User: The target is a protein kinase family protein from Enterobacterales.

Target sequence: MELAESSLYTEMVEGSLNKKEKIKIVLMIAEGIAWIHSKGYLHRDIKPKNILKFPDGKYKISDFGIARYMDPSEASRILTQADQFPRTPQYFDHNVVINGYSRQSDIFSLGIIIEELNIDGFDDIIIRSTDRKLSKRYISTEQLIADVKKIGEVV

Starting binder: SARRAANYKEMARLYKAGDVAGQKELLLTILRENKGKIPDQIYEIVETMDMDVDMLEIFFLAIMTALEEQE

In silico complex, binder last:
Amino acid sequence: MELAESSLYTEMVEGSLNKKEKIKIVLMIAEGIAWIHSKGYLHRDIKPKNILKFPDGKYKISDFGIARYMDPSEASRILTQADQFPRTPQYFDHNVVINGYSRQSDIFSLGIIIEELNIDGFDDIIIRSTDRKLSKRYISTEQLIADVKKIGEVV
Amino acid sequence: SARRAANYKEMARLYKAGDVAGQKELLLTILRENKGKIPDQIYEIVETMDMDVDMLEIFFLAIMTALEEQE
């Protein structure tokens, strides 16, 4: 088993990441989320502490947060118990309260991380990732990835 | 609308004041005024669950967003 050397949370607190590194990190996280969704799963707890940095410079989403298969009857159920809601809600999509978890819930959490990374030129991506209205939000992580790559093409 | 703007203003005041009881009463009032538009389970949760100011704010945003999308 490969051992992580730190987390994205730690790297963000230390403040040493440059723009190029931040964009690569966003792509690694987004590709990880897209892969999880392609397997029929939702992560449901995307946050900097669950994104681990490895010695090879790769960032990977923690396996402990990927426990839920996309059962349509479960994914759309209203949460009914206090312990199903986060104590630190900054990465939690308010739409989950009424609409249940979806791919867009994980996209919201990623959007908050992108906002906290403070990357020049990402305002439109942040807005579309975190819009209150699901109809205005990215419908898939692949759409977000395409927009991030467009920024990388403008060298 | 004037009613919507007033609800946002009052929730902001209650959140800043840390007034959990006030937040619950505002949410319950909004839900009663909009009966049939939001699942009854949400009313039951707001009425019975012990939530802090941050979680009640999340419920407020969820409820207001859902009502606005029905307009």
């Amino acid at each position: 088993m490969e051992l992580a050397e730190s987390s994205l949370y730690t790297e963000m607190v230390e403040g040493s990441l440059n723009k190029k590194e931040k964009i690569k990190i966003v792509l690694m996280i987004a590709e990880g989320i897209a892969w999880i969704h392609s397997k029929g799963y939702l992560h449901r707890d995307i946050k900097p502490k669950n994104i681990l940095k490895f010695p090879d410079g790769k960032y990977k989403i923690s396996d402990f947060g990927i426990a839920r298969y996309m059962d349509p009857s479960e994914a759309s159920r209203i949460l009914t118990q206090a312990d199903q809601f986060p104590r630190t809600p900054q990465y939690f999509d308010h739409n989950v309260v009424i609409n249940g978890y979806s791919r867009q819930s994980d996209i919201f959490s990623l959007g908050i991380i992108i906002e906290e990374l403070n990357i020049d030129g990402f305002d439109d991506i942040i807005i579309r990732s975190t819009d209150r209205k699901l109809s205005k939000r990215y419908i898939s992580t692949e759409q977000l990835i395409a927009d991030v790559k467009k920024i990388g093409e403008v060298v | 609308s004037a009613r919507r703007a007033a609800n946002y203003k009052e929730m902001a005041r209650l959140y800043k004041a840390g007034d959990v009881a006030g937040q619950k009463e505002l949410l319950l009032t909004i839900l009663r005024e909009n009966k049939g538009k939001i699942p009854d389970q949400i009313y039951e949760i707001v009425e019975t669950m012990d939530m802090d100011v941050d979680m009640l704010e999340i419920f407020f945003l969820a409820i207001m967003t859902a009502l606005e999308e029905q307009e």

Expert: All structures and binding changes here are computed predictions, not measurements.

User: Could Pro39Val, Met49His and Glu69Met give the binder a tighter hold on the target?

Expert: No, a far looser hold is predicted. Originally, binder Pro39 meets target Ile78, Met49 lies against target Thr80, Gln81, Ala82 and Phe85, and Glu69 touches target Lys133. The candidate has no reliable pose, leaving the culprit unclear.

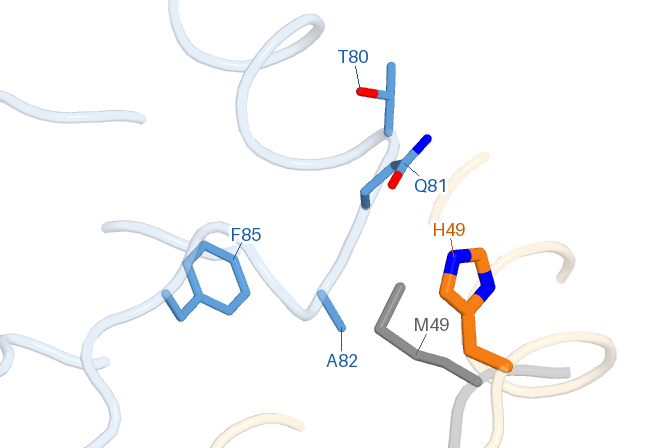
Met49His (old side chain gray, new orange) with target Thr80, Gln81, Ala82 and Phe85 (blue). In every panel, a dashed line is a polar contact in that particular model; the text goes by what most predictions agree on, which may be fewer bonds.

User: Does the Met49His, Met55Ile, Ala66Ser variant bind less well than the start?

Expert: No, it is predicted to bind better and becomes the running best. Binder loop residue His49 retains target Ala82 and Phe85, Ile55 adds target Pro86, and Ser66 still only grazes target Ile98. Binder Ile45 and Met51 also reach Phe85, so enclosing that aromatic ring may help.

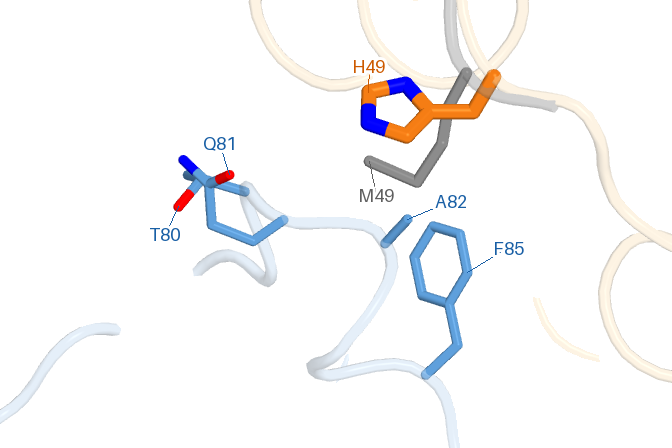
Met49His beside target Thr80, Gln81, Ala82 and Phe85.

User: Should I expect Ala62Trp to boost binding?

Expert: No, expect a steep decline. Ala62, in binder helix 4, sits against target His94, Val97 and Ile98. No dependable pose emerges, probably because the bulky indole cannot fit where a methyl does.

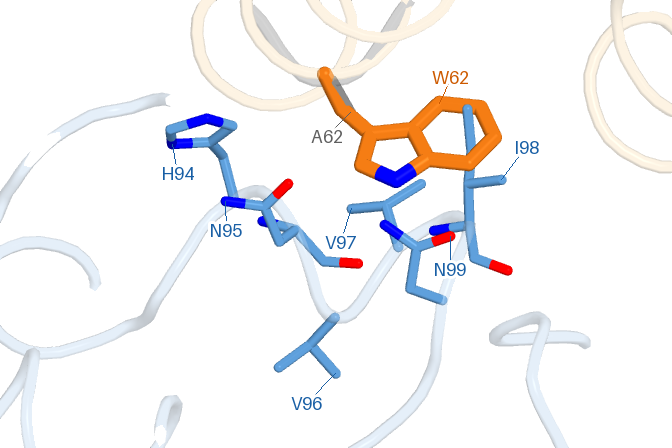
Ala62Trp overlaid on the earlier pose, near target His94, Val97 and Ile98.

User: Can the Ile45Arg, Ile55Met, Leu61Pro variant out-bind the running best?

Expert: No, it is predicted to fall far short, with no trustworthy placement. Beforehand, binder Ile45 and Ile55 share target Phe85, and Leu61 meets target His94. Arginine may bury a charge, and proline may disrupt helix 4.

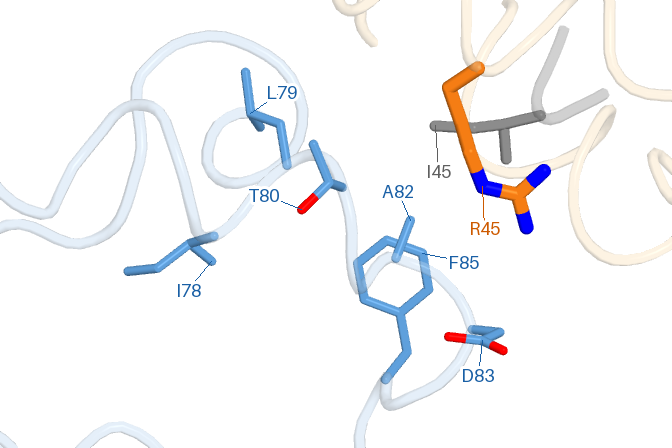
Ile45Arg near target Thr80 and Phe85.

User: With Tyr8Arg, Asp54Gly, Ile58Met and Phe59Met, would you call the binder stronger or weaker?

Expert: Much weaker, by prediction. Binder Tyr8 ordinarily hydrogen-bonds to target Arg132, while the other three cover target Phe85, Pro89, Phe92, His94 and Val97. The new arrangement is uncertain, but glycine and flexible methionines may loosen that helical face.

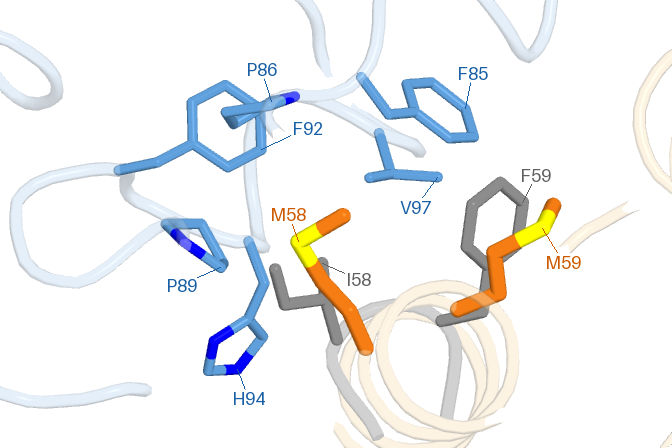
Ile58Met and Phe59Met near target Phe85, Phe92 and Val97.

User: Does Glu68Ile improve complementarity at the interface?

Expert: No, predicted binding worsens sharply, and no convincing pose remains. Binder Glu68, in helix 4, forms a salt bridge with target Arg132. Isoleucine cannot pair with that charge, which likely explains the loss.

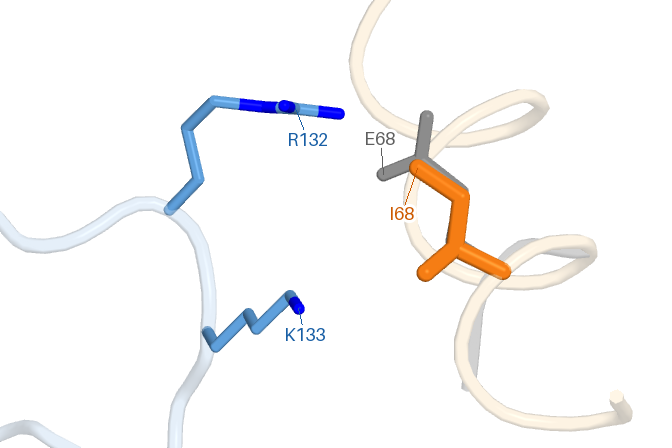
Glu68Ile overlaid on the earlier pose, near target Arg132 and Lys133.

User: Could Ala62Thr give the binder a tighter hold?

Expert: No, the modelled hold is far looser, without a settled pose. Even threonine's modest, polar branch seems poorly tolerated where alanine meets target His94, Val97 and Ile98.

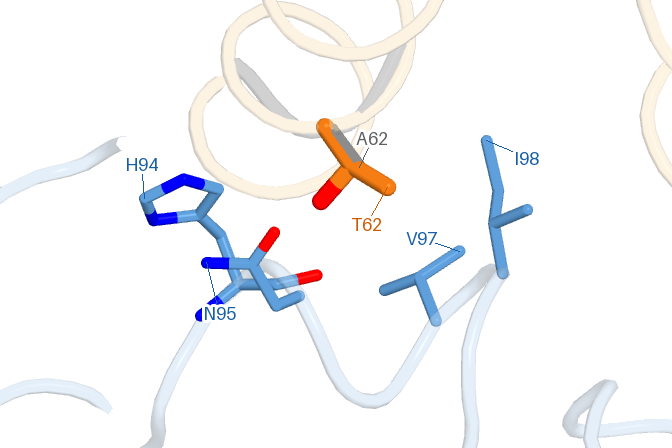
Ala62Thr overlaid on the earlier pose, near target His94, Val97 and Ile98.

User: Does the Met11Phe, His49Met, Val53Pro, Ser66Ala variant bind less well than the running best?

Expert: Yes, less well in the prediction. Binder positions 11 and 53 make no consistent contact, position 66 still brushes target Ile98, and Met49 adds target Gln81. However, binder Ile45 and Met51 lose target Phe85, and Ile55 loses target Pro86, plausibly weakening the hydrophobic cluster.

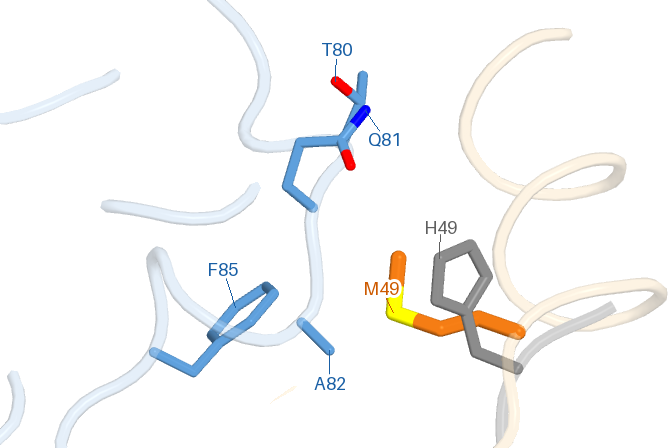
His49Met beside target Gln81, Ala82 and Phe85.

User: Should I expect Tyr8Glu, Gln41Arg, Ile55Met and Thr65Asp to boost binding?

Expert: Yes, a boost is predicted, making this the running best. Binder Glu8 gives up tyrosine's hydrogen bond to target Arg132, but Asp65 forms a salt bridge there and hydrogen-bonds to target His94. Where glutamine skims target Ile78, the longer Arg41 rests against it and hydrogen-bonds to the target backbone at Leu79, Val97 and Ile98. Binder Met55 adds target Phe92. No single replacement can take the credit.

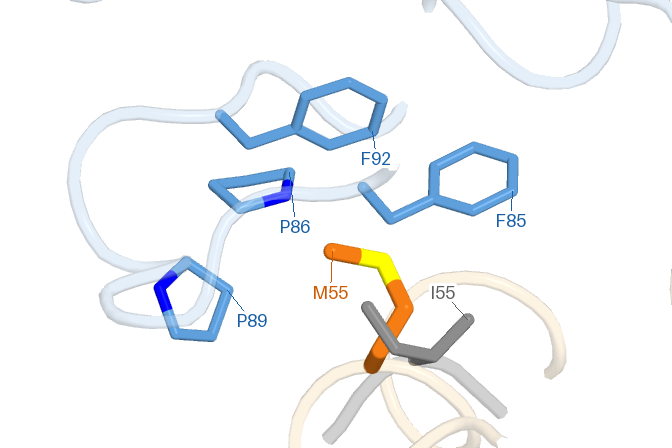
Ile55Met among target Phe85, Pro86, Pro89 and Phe92.

User: Can the Glu44Ala, Ile45Asn, Phe59Ile, Ala62Val variant out-bind the running best?

Expert: No, it is expected to fall far short and cannot be placed reliably. Binder Glu44 and Ile45 normally meet target Gln81, while Phe59 and Ala62 share target Val97. Polarity at 45 or crowding at 62 could be responsible.

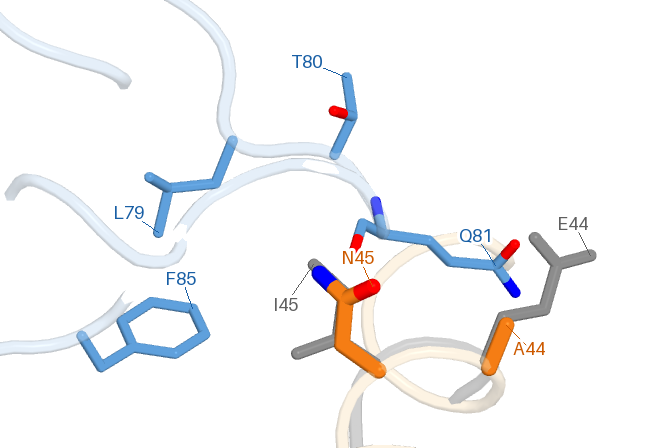
Ile45Asn and Glu44Ala overlaid on the earlier pose, near target Gln81 and Phe85.

User: Would Ser66Lys make a stronger or weaker binder?

Expert: Neither; predicted binding is comparable, so serine stays. The longer lysine makes fuller contact with target Ile98, without evident benefit.

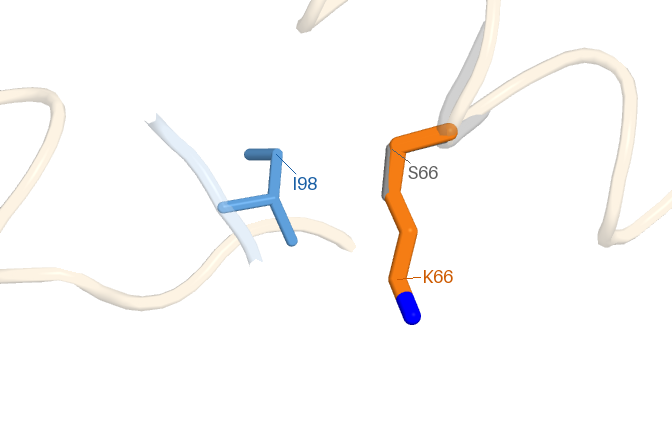
Ser66Lys beside target Ile98.

User: Does Ile45Val improve complementarity?

Expert: No, computed binding worsens. Ile45, in binder helix 3, spans target Leu79, Thr80, Gln81 and Phe85, whereas valine reaches only Thr80. Binder Arg41 and Glu44 also lose contacts, and His49 switches backbone partners. Isoleucine's extra carbon apparently helps seat this target loop.

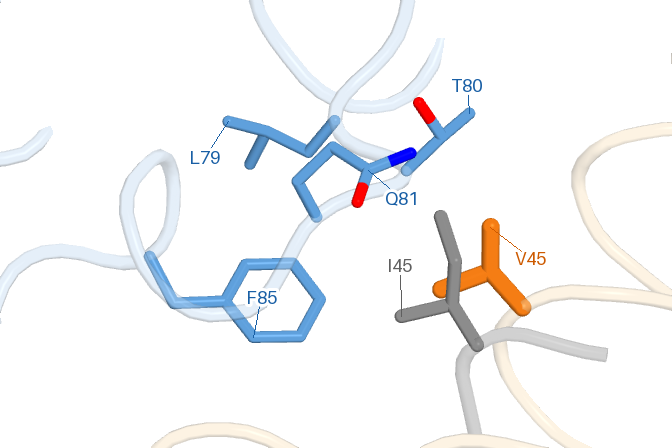
Ile45Val beside target Leu79, Thr80, Gln81 and Phe85.

User: Could Ala6Arg tighten the hold?

Expert: No, the predicted hold stays similar, and alanine remains. Neither side chain, in binder helix 1, consistently touches the target.

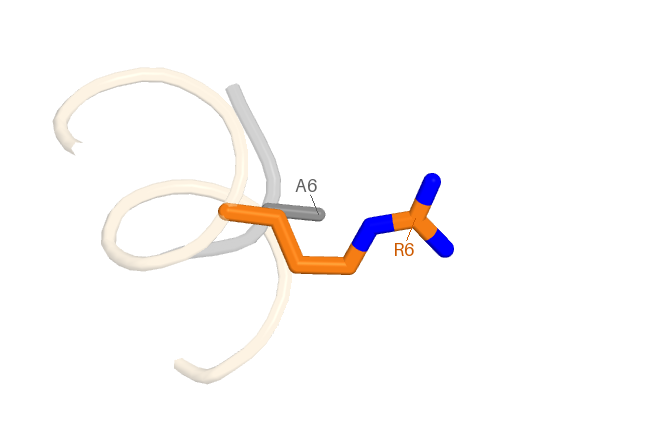
Ala6Arg, with no target residue close enough to draw.

User: Does the Ala6Arg, Ser66Lys, Glu71Gln variant bind less well than the running best?

Expert: No, about as well by prediction, and it is not carried forward. Binder positions 6 and 71 make no lasting contact, Lys66 leans on target Ile98, and Arg41 loses its hydrogen bond to target Leu79.

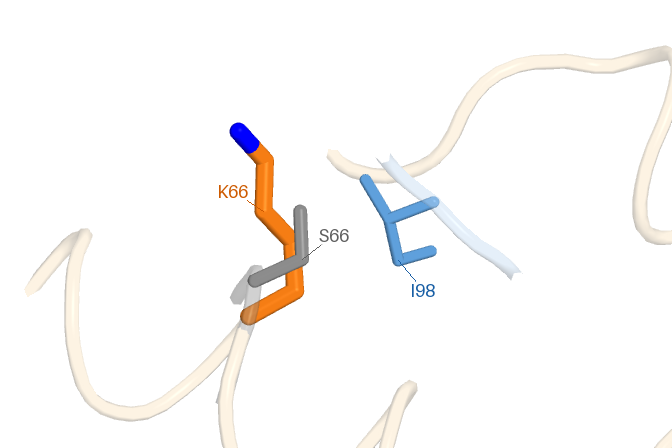
Ser66Lys next to target Ile98.

User: Should I expect Met55Arg, Ile58Val, Phe59Tyr and Leu61Arg to boost binding?

Expert: No, expect a large decline, with a shifted pose. Binder Arg55 approaches target Arg87, and Arg61 approaches target Arg132, suggesting charge repulsion. Binder positions 55 and 58 also abandon target Pro86, Pro89 and Phe92, although Tyr59 keeps phenylalanine's partners.

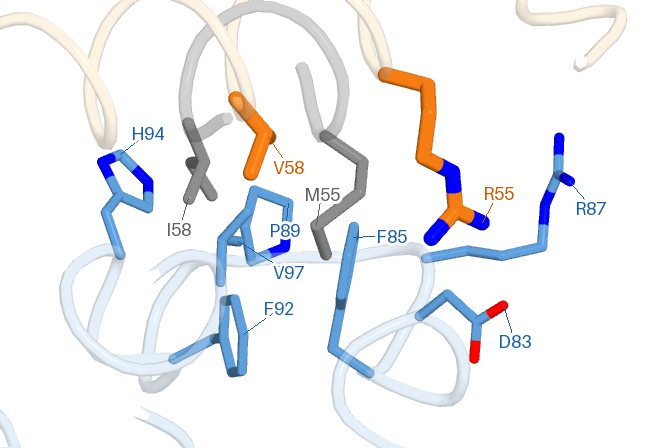
Ile58Val and Met55Arg near target Phe85, Arg87 and Phe92.

User: Can Ala62Thr, made on the current running best, out-bind it?

Expert: No, it again falls far short in the prediction, lacking a credible pose. Alanine's space against target His94 and Val97 still appears too tight for branching.

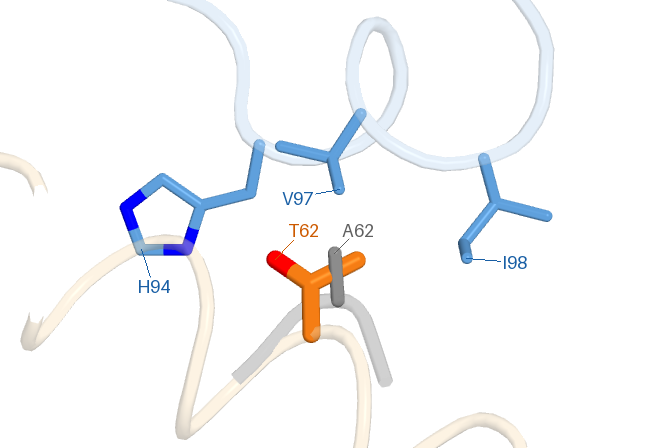
Ala62Thr near target His94, Val97 and Ile98.

User: With Asp52Ser, would you call the binder stronger or weaker?

Expert: Stronger, as modelled, and this candidate becomes the running best. Aspartate in this binder loop hardly reaches target Arg87, whereas serine nestles against it and hydrogen-bonds to its backbone. The backbone of binder Asp50 also bonds to Arg87. A small hydroxyl seemingly lets the loop approach more closely.

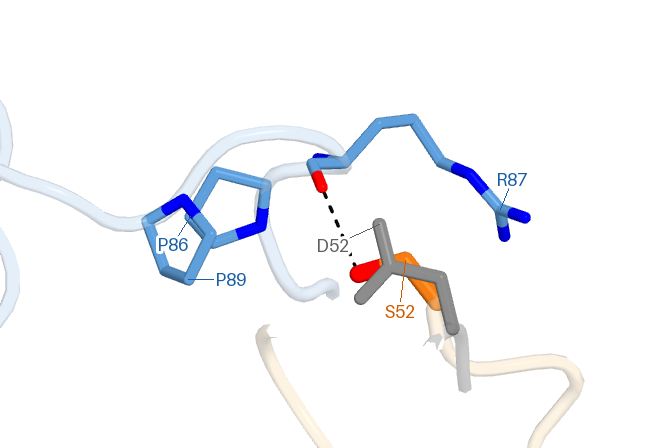
Asp52Ser beside target Pro86, Arg87 and Pro89.

User: Do Asp50Glu, Met55Tyr and Phe59Val improve complementarity?

Expert: No, predicted binding worsens. Binder Tyr55 keeps methionine's contacts and adds a hydrogen bond to the target backbone at Pro86. But the smaller Val59 loses target Phe85, and binder positions 50 and 52 lose their hydrogen bonds to target Arg87, probably outweighing that gain.

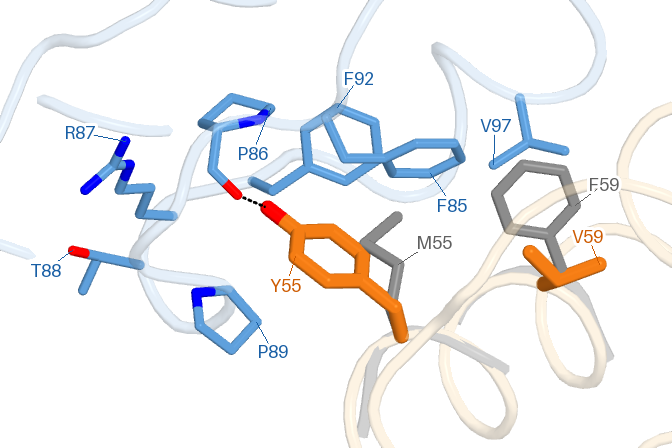
Met55Tyr and Phe59Val near target Phe85, Pro86 and Val97.

User: Could Glu44Gly, Asp54Ser, Phe59Arg and Ala62Arg give a tighter hold?

Expert: No, a far looser hold is predicted, with no clear placement. Binder Glu44 otherwise hydrogen-bonds to target Gln81, and Asp54 touches target Pro89. Replacing binder Phe59 and Ala62 likely forces bulky charges against hydrophobic target Val97.

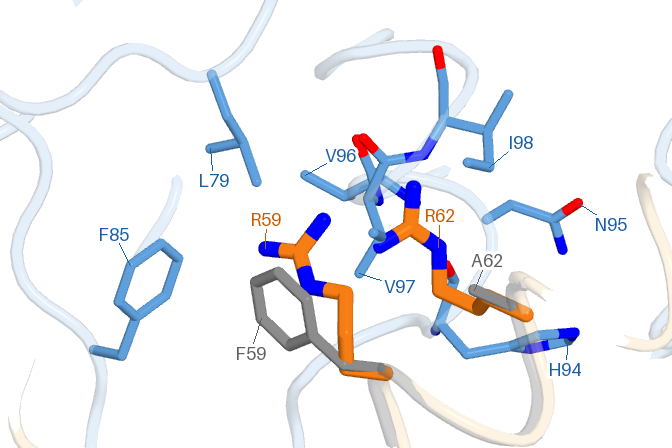
Ala62Arg and Phe59Arg overlaid on the earlier pose, near target Phe85, His94 and Val97.

User: Which design is best overall, and what does this target want?

Expert: The Asp52Ser candidate is best, with far better predicted binding than the start. It carries Tyr8Glu, Gln41Arg, Met49His, Asp52Ser, Thr65Asp and Ala66Ser.

Final binder: SARRAANEKEMARLYKAGDVAGQKELLLTILRENKGKIPDRIYEIVETHDMSVDMLEIFFLAIMDSLEEQE

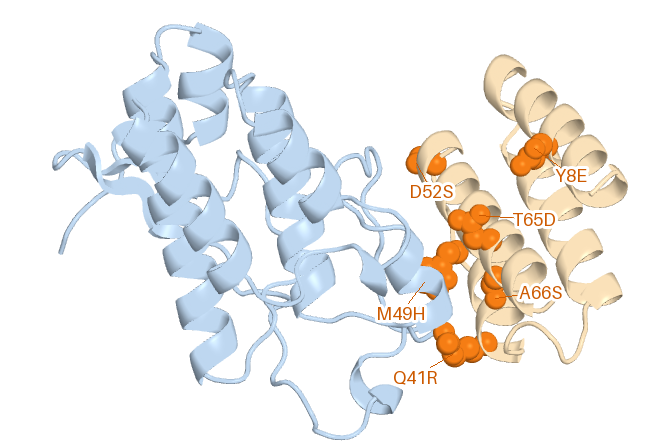
The final complex, target pale blue and binder pale orange, with changed side chains as orange spheres.

The predictions favor a hydrophobic binder face of Ile45, Met55, Ile58 and Phe59 over target Phe85, Pro89, Phe92 and Val97. Single replacements support isoleucine's reach at binder position 45, tiny alanine at 62 and hydrogen-bonding serine at 52.

They also favor an acidic partner for target Arg132, supplied by binder Glu68 early on and Asp65 in the final design. Binder Arg41 and His49 hydrogen-bond to the target backbone, though their individual contributions, like that of Asp65, remain unresolved.

The predictions argue against enlarging binder position 62 or shortening 45. Combined replacements suggest, less firmly, avoiding proline or glycine in helix 4, smaller side chains at 58 and 59, and added positive charge on the hydrophobic face or near target Arg87 and Arg132.